Side-chain changes in an antibody against a helix-turn-helix regulator

The target is a helix-turn-helix transcriptional regulator from Campylobacterales, possibly a single domain of it. The modelled site is mostly helical and includes a short connecting loop. All structures and binding effects described here were computed, and none was measured.

Target sequence: MELLKKDFSKKLHIKIGENVKNIRKEKGVSQLKLAYAIGYKSVSPISSAEVYYNNIHFNLENLAKIAYVLDVDICEFFKNLELE

Starting antibody Fv: VH: EVQLVESGGGLVQPGGSLRLSCAASGFTLSNDLMNWVRQAPGKGLEWVGEIEYDPDDGTTHYAESVKGRFTISRDDSKNSLYLQMNSLKTEDTAVYYCARFVIVVDDGGGYYLGLEPWGQGTTVTVSS VL: DIVMTQTPLSLSVTPGQPASISCKSSQSKFRGFRNKFFNWVLQKPGQSPQRLIYEVSKRVSGVPDRFSGSGSGTDFTLKISRVEAEDVGVYYCMQIIATNTFGQGTKLEIK

Backbone model:
Amino acid sequence: MELLKKDFSKKLHIKIGENVKNIRKEKGVSQLKLAYAIGYKSVSPISSAEVYYNNIHFNLENLAKIAYVLDVDICEFFKNLELE
Amino acid sequence: EVQLVESGGGLVQPGGSLRLSCAASGFTLSNDLMNWVRQAPGKGLEWVGEIEYDPDDGTTHYAESVKGRFTISRDDSKNSLYLQMNSLKTEDTAVYYCARFVIVVDDGGGYYLGLEPWGQGTTVTVSS
Amino acid sequence: DIVMTQTPLSLSVTPGQPASISCKSSQSKFRGFRNKFFNWVLQKPGQSPQRLIYEVSKRVSGVPDRFSGSGSGTDFTLKISRVEAEDVGVYYCMQIIATNTFGQGTKLEIK
């Protein structure tokens, strides 16, 4: 059995970031308002993590706060992962 | 200093169209959440819509009273925000303001989501 | 859409007397964070709106301590302990979550 591919961490975080972005937009919540809601002083932590800019990604605490704010199951952020 | 200046208001007949502009100075429109707010004569403030910066698509949200008739856009090269108003109604008569959401750090280390600065407004009159 | 309902819509107050303004929100979503997005603003005659209170009860720096905010859930109150002539204008509650909504406004006048 082959273990996960060497770049699986990058692919994982990119897909999670995409899922957060899509769900946030479906809920009609801007990046700035989401950043403010979960305790950030600027939009950069959200905007960077949504696209994995410079290796910035959402951690579990971020995802839990975002799920609570957007009123979604945290598992929605892990759908359709490409872990090859 | 940070400023927003609205322009493009005027007199228009019902069913007509008008395009408002908002020029920003003292800051660059980038990750700001830009808004249009209006105030009808003798009435209160009413949020019209917002646009966030998104290079892939410009995400916009509108009040139900204007959805489908008004379109917000931005041109970052001109540091400007626009409101295209179509199918105008007499109820759309108002002073139109642009404003931005920004996270403001208070003196005590607290922070809040501010809606500032406000421009001086531009007047739209929809009348037969 | 979210509806913010203010009462009263008009107040006429003798200088030195208290004033109280209520705001009810129809917002049912974004539990726990509704307070974070609740604000009071004042529009003085001929001026742009200015923020007075954020997060329900926190005064913006420079706002006199005679202004106080309270509330939770969907019911919020702004109180002015002793109205002064400079307090005239229109007071709005504002909630800015998925959509941005103002109350109808409460016009404060000196009697």

Antibody residues carry H: for the heavy chain or L: for the light, and are numbered sequentially along each chain. Residues without a prefix belong to the target.

In the starting model, K33 formed a salt bridge with H:E50 and a hydrogen bond with L:N100, with H:L33, H:F101 and L:F37 around it. CDR-H2 carboxylates paired with R24 and K25, CDR-H3 covered L32 and Y36, and CDR-L1 reached A37, Y68, V69 and D71. Each variant was built on and compared with the parent, the best design up to that point.

Variant 1 was H:N31F + H:V105W + L:N100R. H:N31 had rested on V43, H:V105 had grazed K41, and L:N100 had bonded to K33. The calculation strongly disfavored it. No reliable binding pose emerged, so contacts cannot explain the loss, though an arginine beside K33 could repel it.

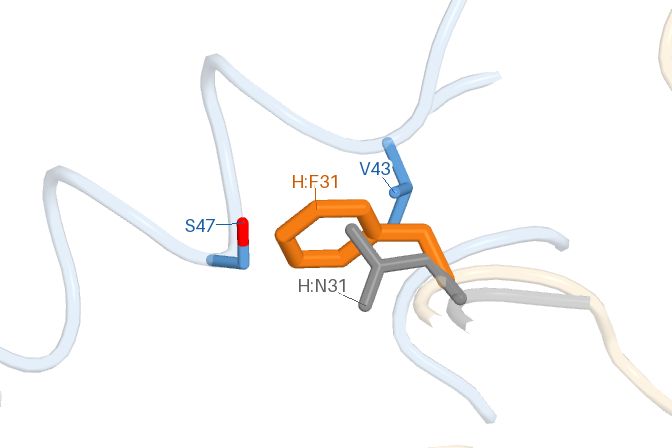
H:N31F is shown with V43 and S47; in close-ups the old side chain is gray, the new one orange and target residues blue. Only one of the repeated predictions is pictured each time, with dashes for its possible hydrogen bonds; only those that persist from model to model count as bonds in the text.

Variant 2 combined H:E50N + H:D57E + L:F30M. H:E50 had paired with K33, H:D57 had no lasting contact, and L:F30 had touched V29 and V69. It was a poorer predicted binder. Neither new heavy-chain residue engaged the target, and the methionine shifted to L70. Removing the negative partner of K33 was a likely cause.

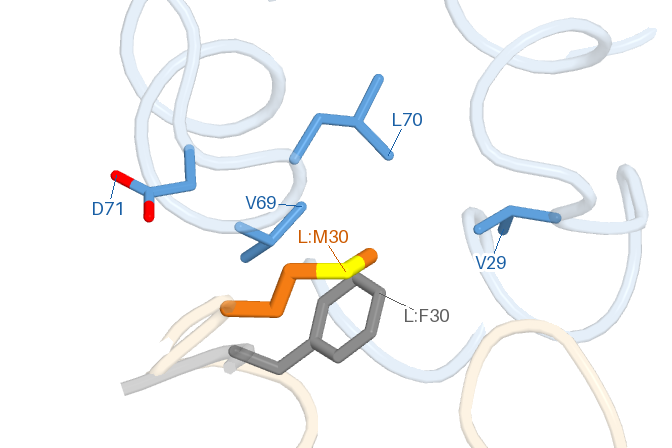
L:F30M is shown with V29, V69, L70 and D71.

In variant 3, H:F101N + L:I96T + L:T99R, the old phenylalanine had lain against K33, which the other two residues only brushed. Predicted binding was about level, and the parent stayed. Both new light-chain residues bonded to K33 through their backbones while L:N100 let go, so gains may have offset losses.

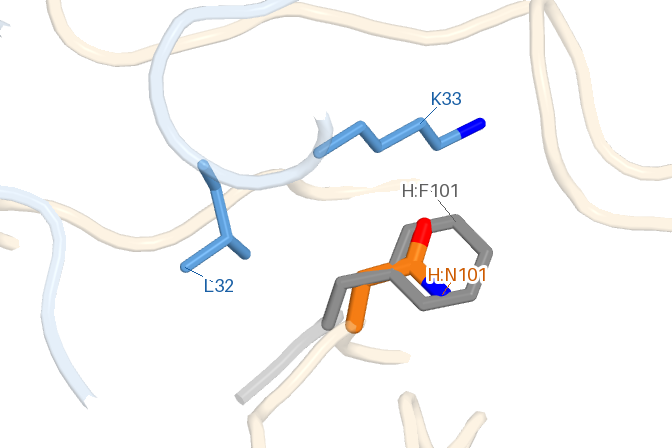
H:F101N is shown with L32 and K33.

Variant 4, H:D57Y + H:F101V + L:I96E, replaced the unengaged aspartate and two of those K33 neighbors. The calculation found little difference, and the changes were not kept. The tyrosine skimmed K25, the valine met L32, and the glutamate backbone bonded to K33. The H:F101 ring again seemed dispensable.

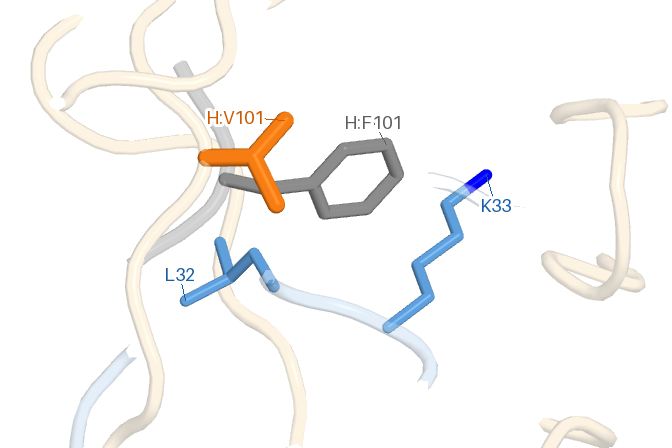
H:F101V is shown with L32 and K33.

Variant 5, H:E50R + H:D56Y, altered the salt-bridge partner of K33 and an aspartate with no regular contact. The predicted loss was large, and the complex could not be modelled with confidence. Reversing the charge next to K33 probably turned attraction into repulsion.

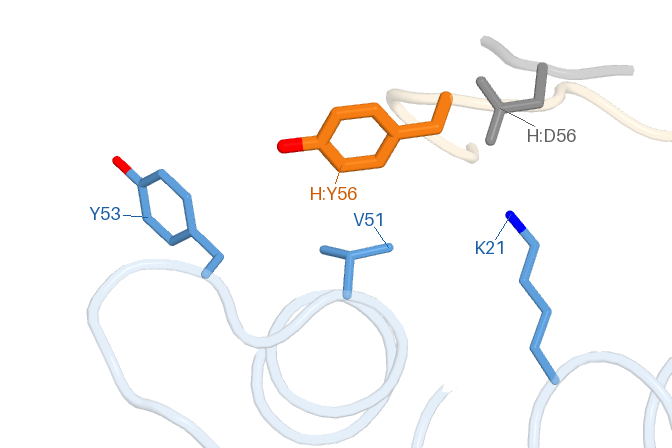
H:D56Y is shown with the target's K21, V51 and Y53.

Variant 6 was L:R31P + L:R34A. L:R31 had touched Y68 and paired with D71, while L:R34 had no firm contact. The prediction was essentially unchanged, so the parent remained. Neither replacement engaged the target, suggesting that this parent could spare the D71 salt bridge.

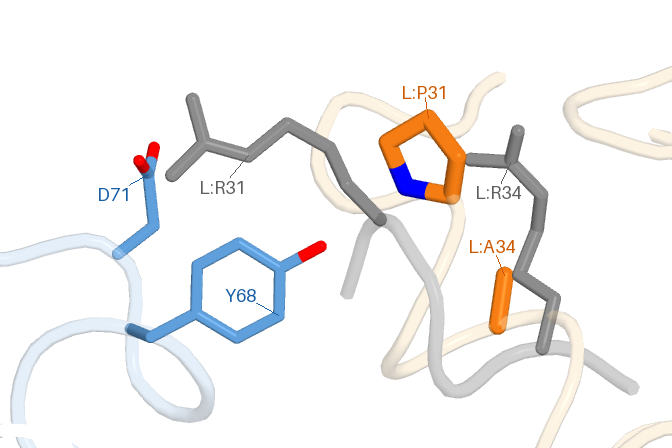
L:R31P + L:R34A is shown with Y68 and D71.

Variant 7 carried L:K36M + L:V56A. The lysine had lain against Y36 and A37, its backbone bonded to Y36, and the valine had no settled contact. The calculation favored this variant, which became the parent. Methionine kept the packing without the bond, while H:Y111 gained a bond to the Y36 backbone and H:V105 settled against K41. An uncharged side chain may suit the largely nonpolar Y36 and A37 better, although the two changes were not separated.

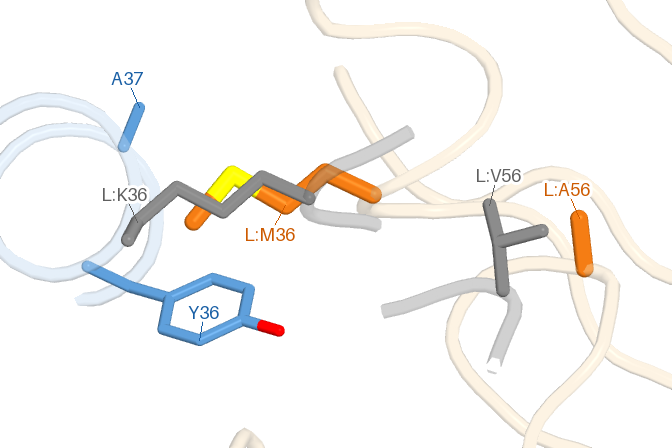
L:K36M + L:V56A is shown with Y36 and A37.

Variant 8 was H:I103R + H:Y111P + L:I97F. H:I103 had touched L32, A35, Y36, K41 and S42, H:Y111 had engaged Y36 and G39, and L:I97 had only just reached V29 and K33. A predicted gain made it the new parent. The arginine lay on Y36 and bonded to the K41 backbone, the proline made no persistent contact, and the phenylalanine spread over V29, K33, A37 and V69. L:K29 also paired with D71. Filling that hydrophobic patch with a ring plausibly helped, but no single change can be credited.

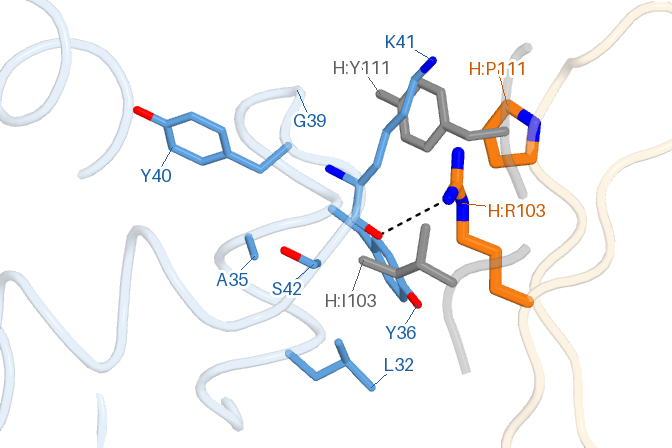
H:I103R + H:Y111P is shown with L32, A35, Y36, G39, Y40, K41 and S42.

Variant 9, H:E50Q + L:F33M + L:I96T, changed the K33 salt-bridge partner, a ring lying on A37 and V69, and a residue whose backbone bonded to K33. It was a much poorer predicted binder. Threonine kept the backbone bond, but glutamine offered K33 only a neutral hydrogen bond and methionine lost hold of the target. The missing charge and missing ring may both have mattered.

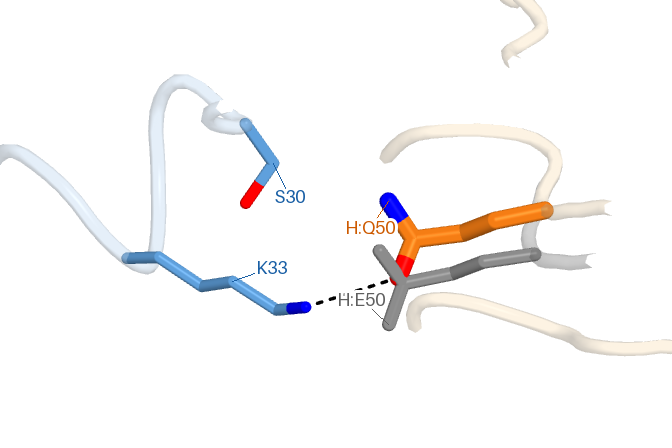
H:E50Q is shown with S30 and K33.

Variant 10 combined H:Y53G + H:R103D + L:F33N. H:Y53 had touched V43, H:R103 had engaged Y36 and K41, and L:F33 had covered A37 and V69. The calculation disfavored it. Glycine and asparagine did not hold the target, and aspartate met L32 and Y36 but lacked the K41 bond. Stripping aromatic cover from nonpolar surfaces probably contributed.

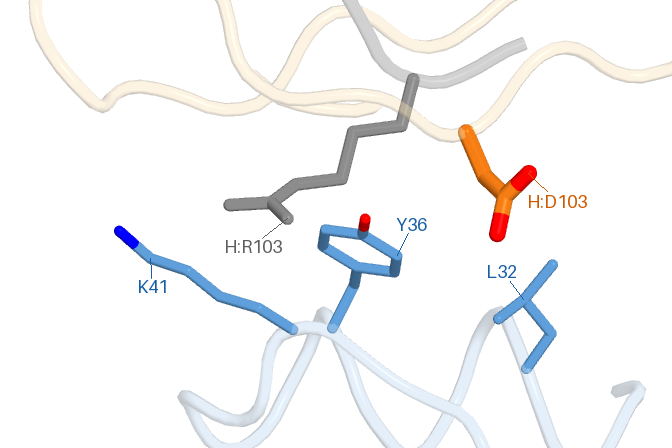
H:R103D is shown with L32, Y36 and K41.

Variant 11, H:R103I + L:R31P, replaced one arginine bonded to the K41 backbone and another bonded to D71 and the Y68 backbone. The result was a predicted loss. Isoleucine touched L32 and Y36 and proline touched Y68, but the polar links were gone. Since L:R31P was tolerated in variant 6, H:R103I is the likelier cause, though the parent had changed in between.

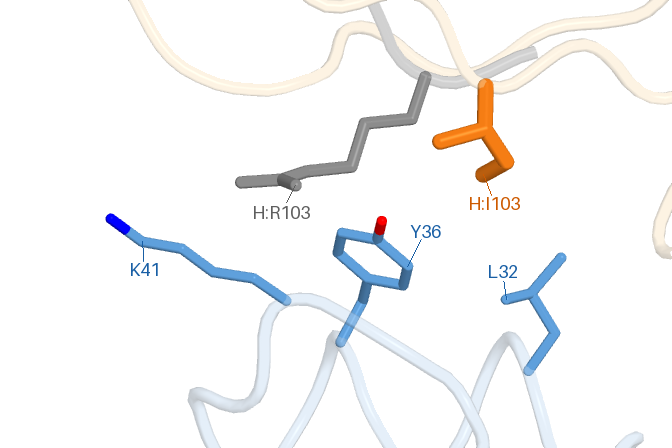
H:R103I is shown with L32, Y36 and K41.

Variant 12 was L:F30N + L:T99K. By now L:F30 only grazed Y68, while L:T99 shared a backbone-to-backbone hydrogen bond with G28. This better predicted binder became the parent. The asparagine stayed clear of the target, the lysine kept the bond and added packing against G28, and L:F97 reached L70. A closer CDR-L3 fit may explain the gain, as might removing an underused hydrophobic ring.

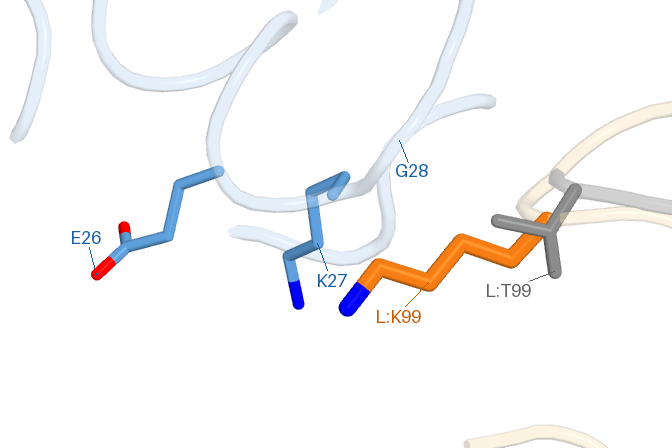
L:T99K is shown with E26, K27 and G28.

Variant 13 carried H:L33Y + H:G108Q. The leucine had nestled against S30, L32 and K33, and the glycine had no regular contact. A large predicted loss followed. Tyrosine kept S30 and L32 but not K33, and glutamine added no contact. This modest shift explains little: the ring may have fitted poorly, or CDR-H3 may have needed the flexibility of glycine.

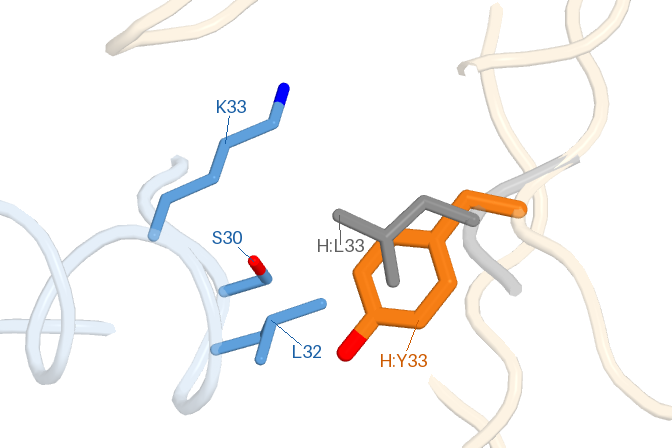
H:L33Y is shown with S30, L32 and K33.

Variant 14 was H:D57L + H:T59H + H:L113M. In this parent, H:D57 paired with R24 but sat near the target's E50, H:T59 touched K25, and H:L113 touched Y36. Predicted binding held about level, and the parent was retained. Leucine disengaged, histidine met Q31, and methionine stayed on Y36. Losing an attraction and a repulsion together may have evened out.

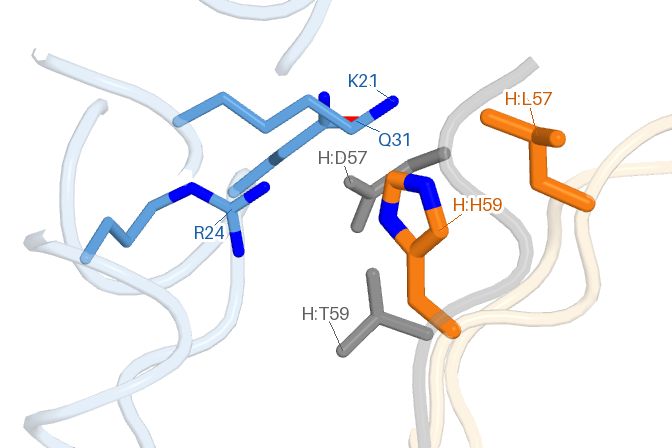
H:D57L + H:T59H is shown with K21, R24 and Q31, with the old binder overlaid on the new pose.

Variant 15, H:T59N + H:V102E, changed the threonine on K25 and a valine with no lasting contact. The calculation had no clear preference, so neither change was adopted. Asparagine brushed R24 and Q31, and glutamate found no partner. The K25 contact seemed to matter little.

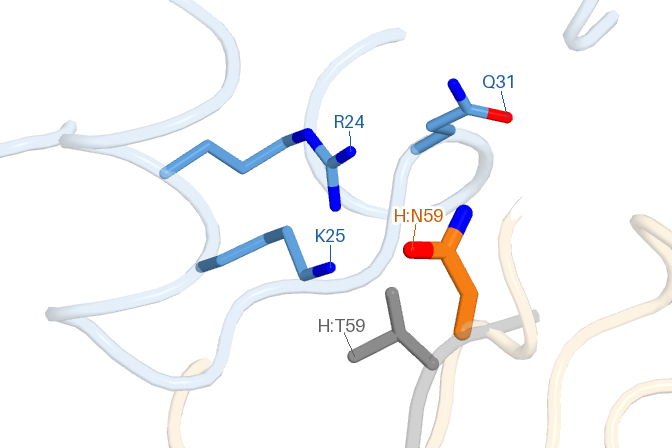
H:T59N is shown with R24, K25 and Q31.

Variant 16 combined L:F33R + L:F97I + L:K99N. Both rings had covered A37 and V69, with L:F97 also on V29, K33 and L70, and L:K99 had held G28. It was strongly disfavored by the calculation. Asparagine preserved the G28 contacts, but arginine scarcely reached V69 and isoleucine kept only V29. Uncovering the hydrophobic patch was the probable cause.

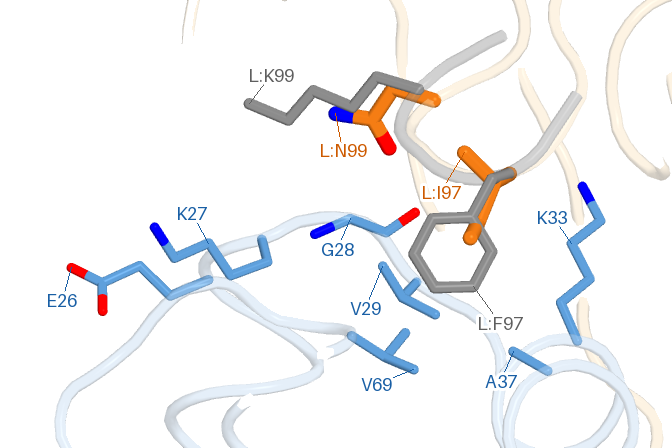
L:F97I + L:K99N is shown with E26, K27, G28, V29, K33, A37 and V69.

Variant 17 was H:E52L + L:R31Y + L:F97W. H:E52 had paired with R24, touched S30 and bonded to the Q31 backbone, L:R31 had held Y68 and D71, and L:F97 had filled the hydrophobic patch. It was a poorer predicted binder. Leucine touched only L32, tyrosine traded the D71 salt bridge for a hydrogen bond, and tryptophan gained L34 but lost L70. Because the patch stayed mostly covered, the lost polar bonds seem the likelier explanation.

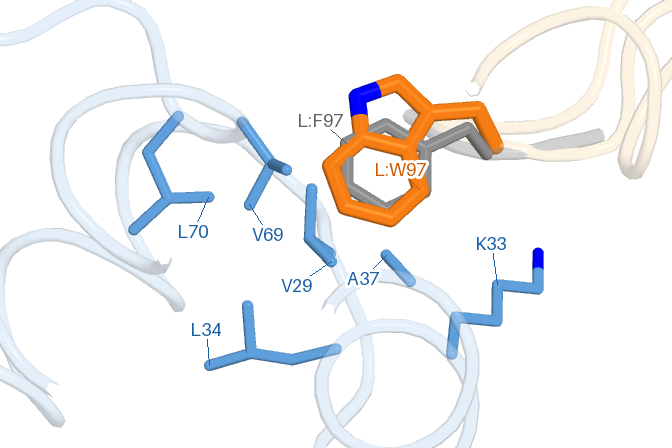
L:F97W is shown with V29, K33, L34, A37, V69 and L70.

The best design overall was variant 12, which carried H:I103R + H:Y111P + L:F30N + L:K36M + L:V56A + L:I97F + L:T99K. It was a far better predicted binder than the start, with a confidently modelled interface.

Final sequence: VH: EVQLVESGGGLVQPGGSLRLSCAASGFTLSNDLMNWVRQAPGKGLEWVGEIEYDPDDGTTHYAESVKGRFTISRDDSKNSLYLQMNSLKTEDTAVYYCARFVRVVDDGGGPYLGLEPWGQGTTVTVSS VL: DIVMTQTPLSLSVTPGQPASISCKSSQSKNRGFRNMFFNWVLQKPGQSPQRLIYEASKRVSGVPDRFSGSGSGTDFTLKISRVEAEDVGVYYCMQIFAKNTFGQGTKLEIK

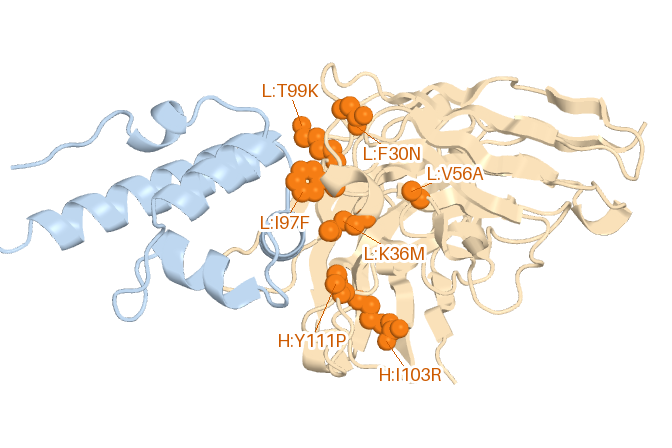
The whole final complex is shown with the target pale blue, the binder pale orange and side chains that differ from the start as orange spheres.

The predictions favor a binder that surrounds K33, with a carboxylate at H:E50, hydrogen-bond partners at L:N100 and the L:I96 backbone, and nonpolar walls at H:L33 and L:F37. They also favor aromatic rings at L:F33 and L:F97 over the patch formed by V29, A37, V69 and L70. Around Y36, the preferred design has nonpolar L:M36, H:P111 and H:L113, and arginine appears preferable at H:103. H:E52 supplies a negative charge for R24, and L:K29 and L:R31 supply positive ones for D71.

H:D57, H:T59 and H:F101 appear to tolerate substitution. The predictions argue against neutralizing or reversing H:E50 and against removing the rings at L:F33 and L:F97. More tentatively, they discourage a bulky ring at H:33, a positive charge at L:100 and a nonpolar residue at H:52. Every variant combined several changes, so these single-position preferences remain inferences.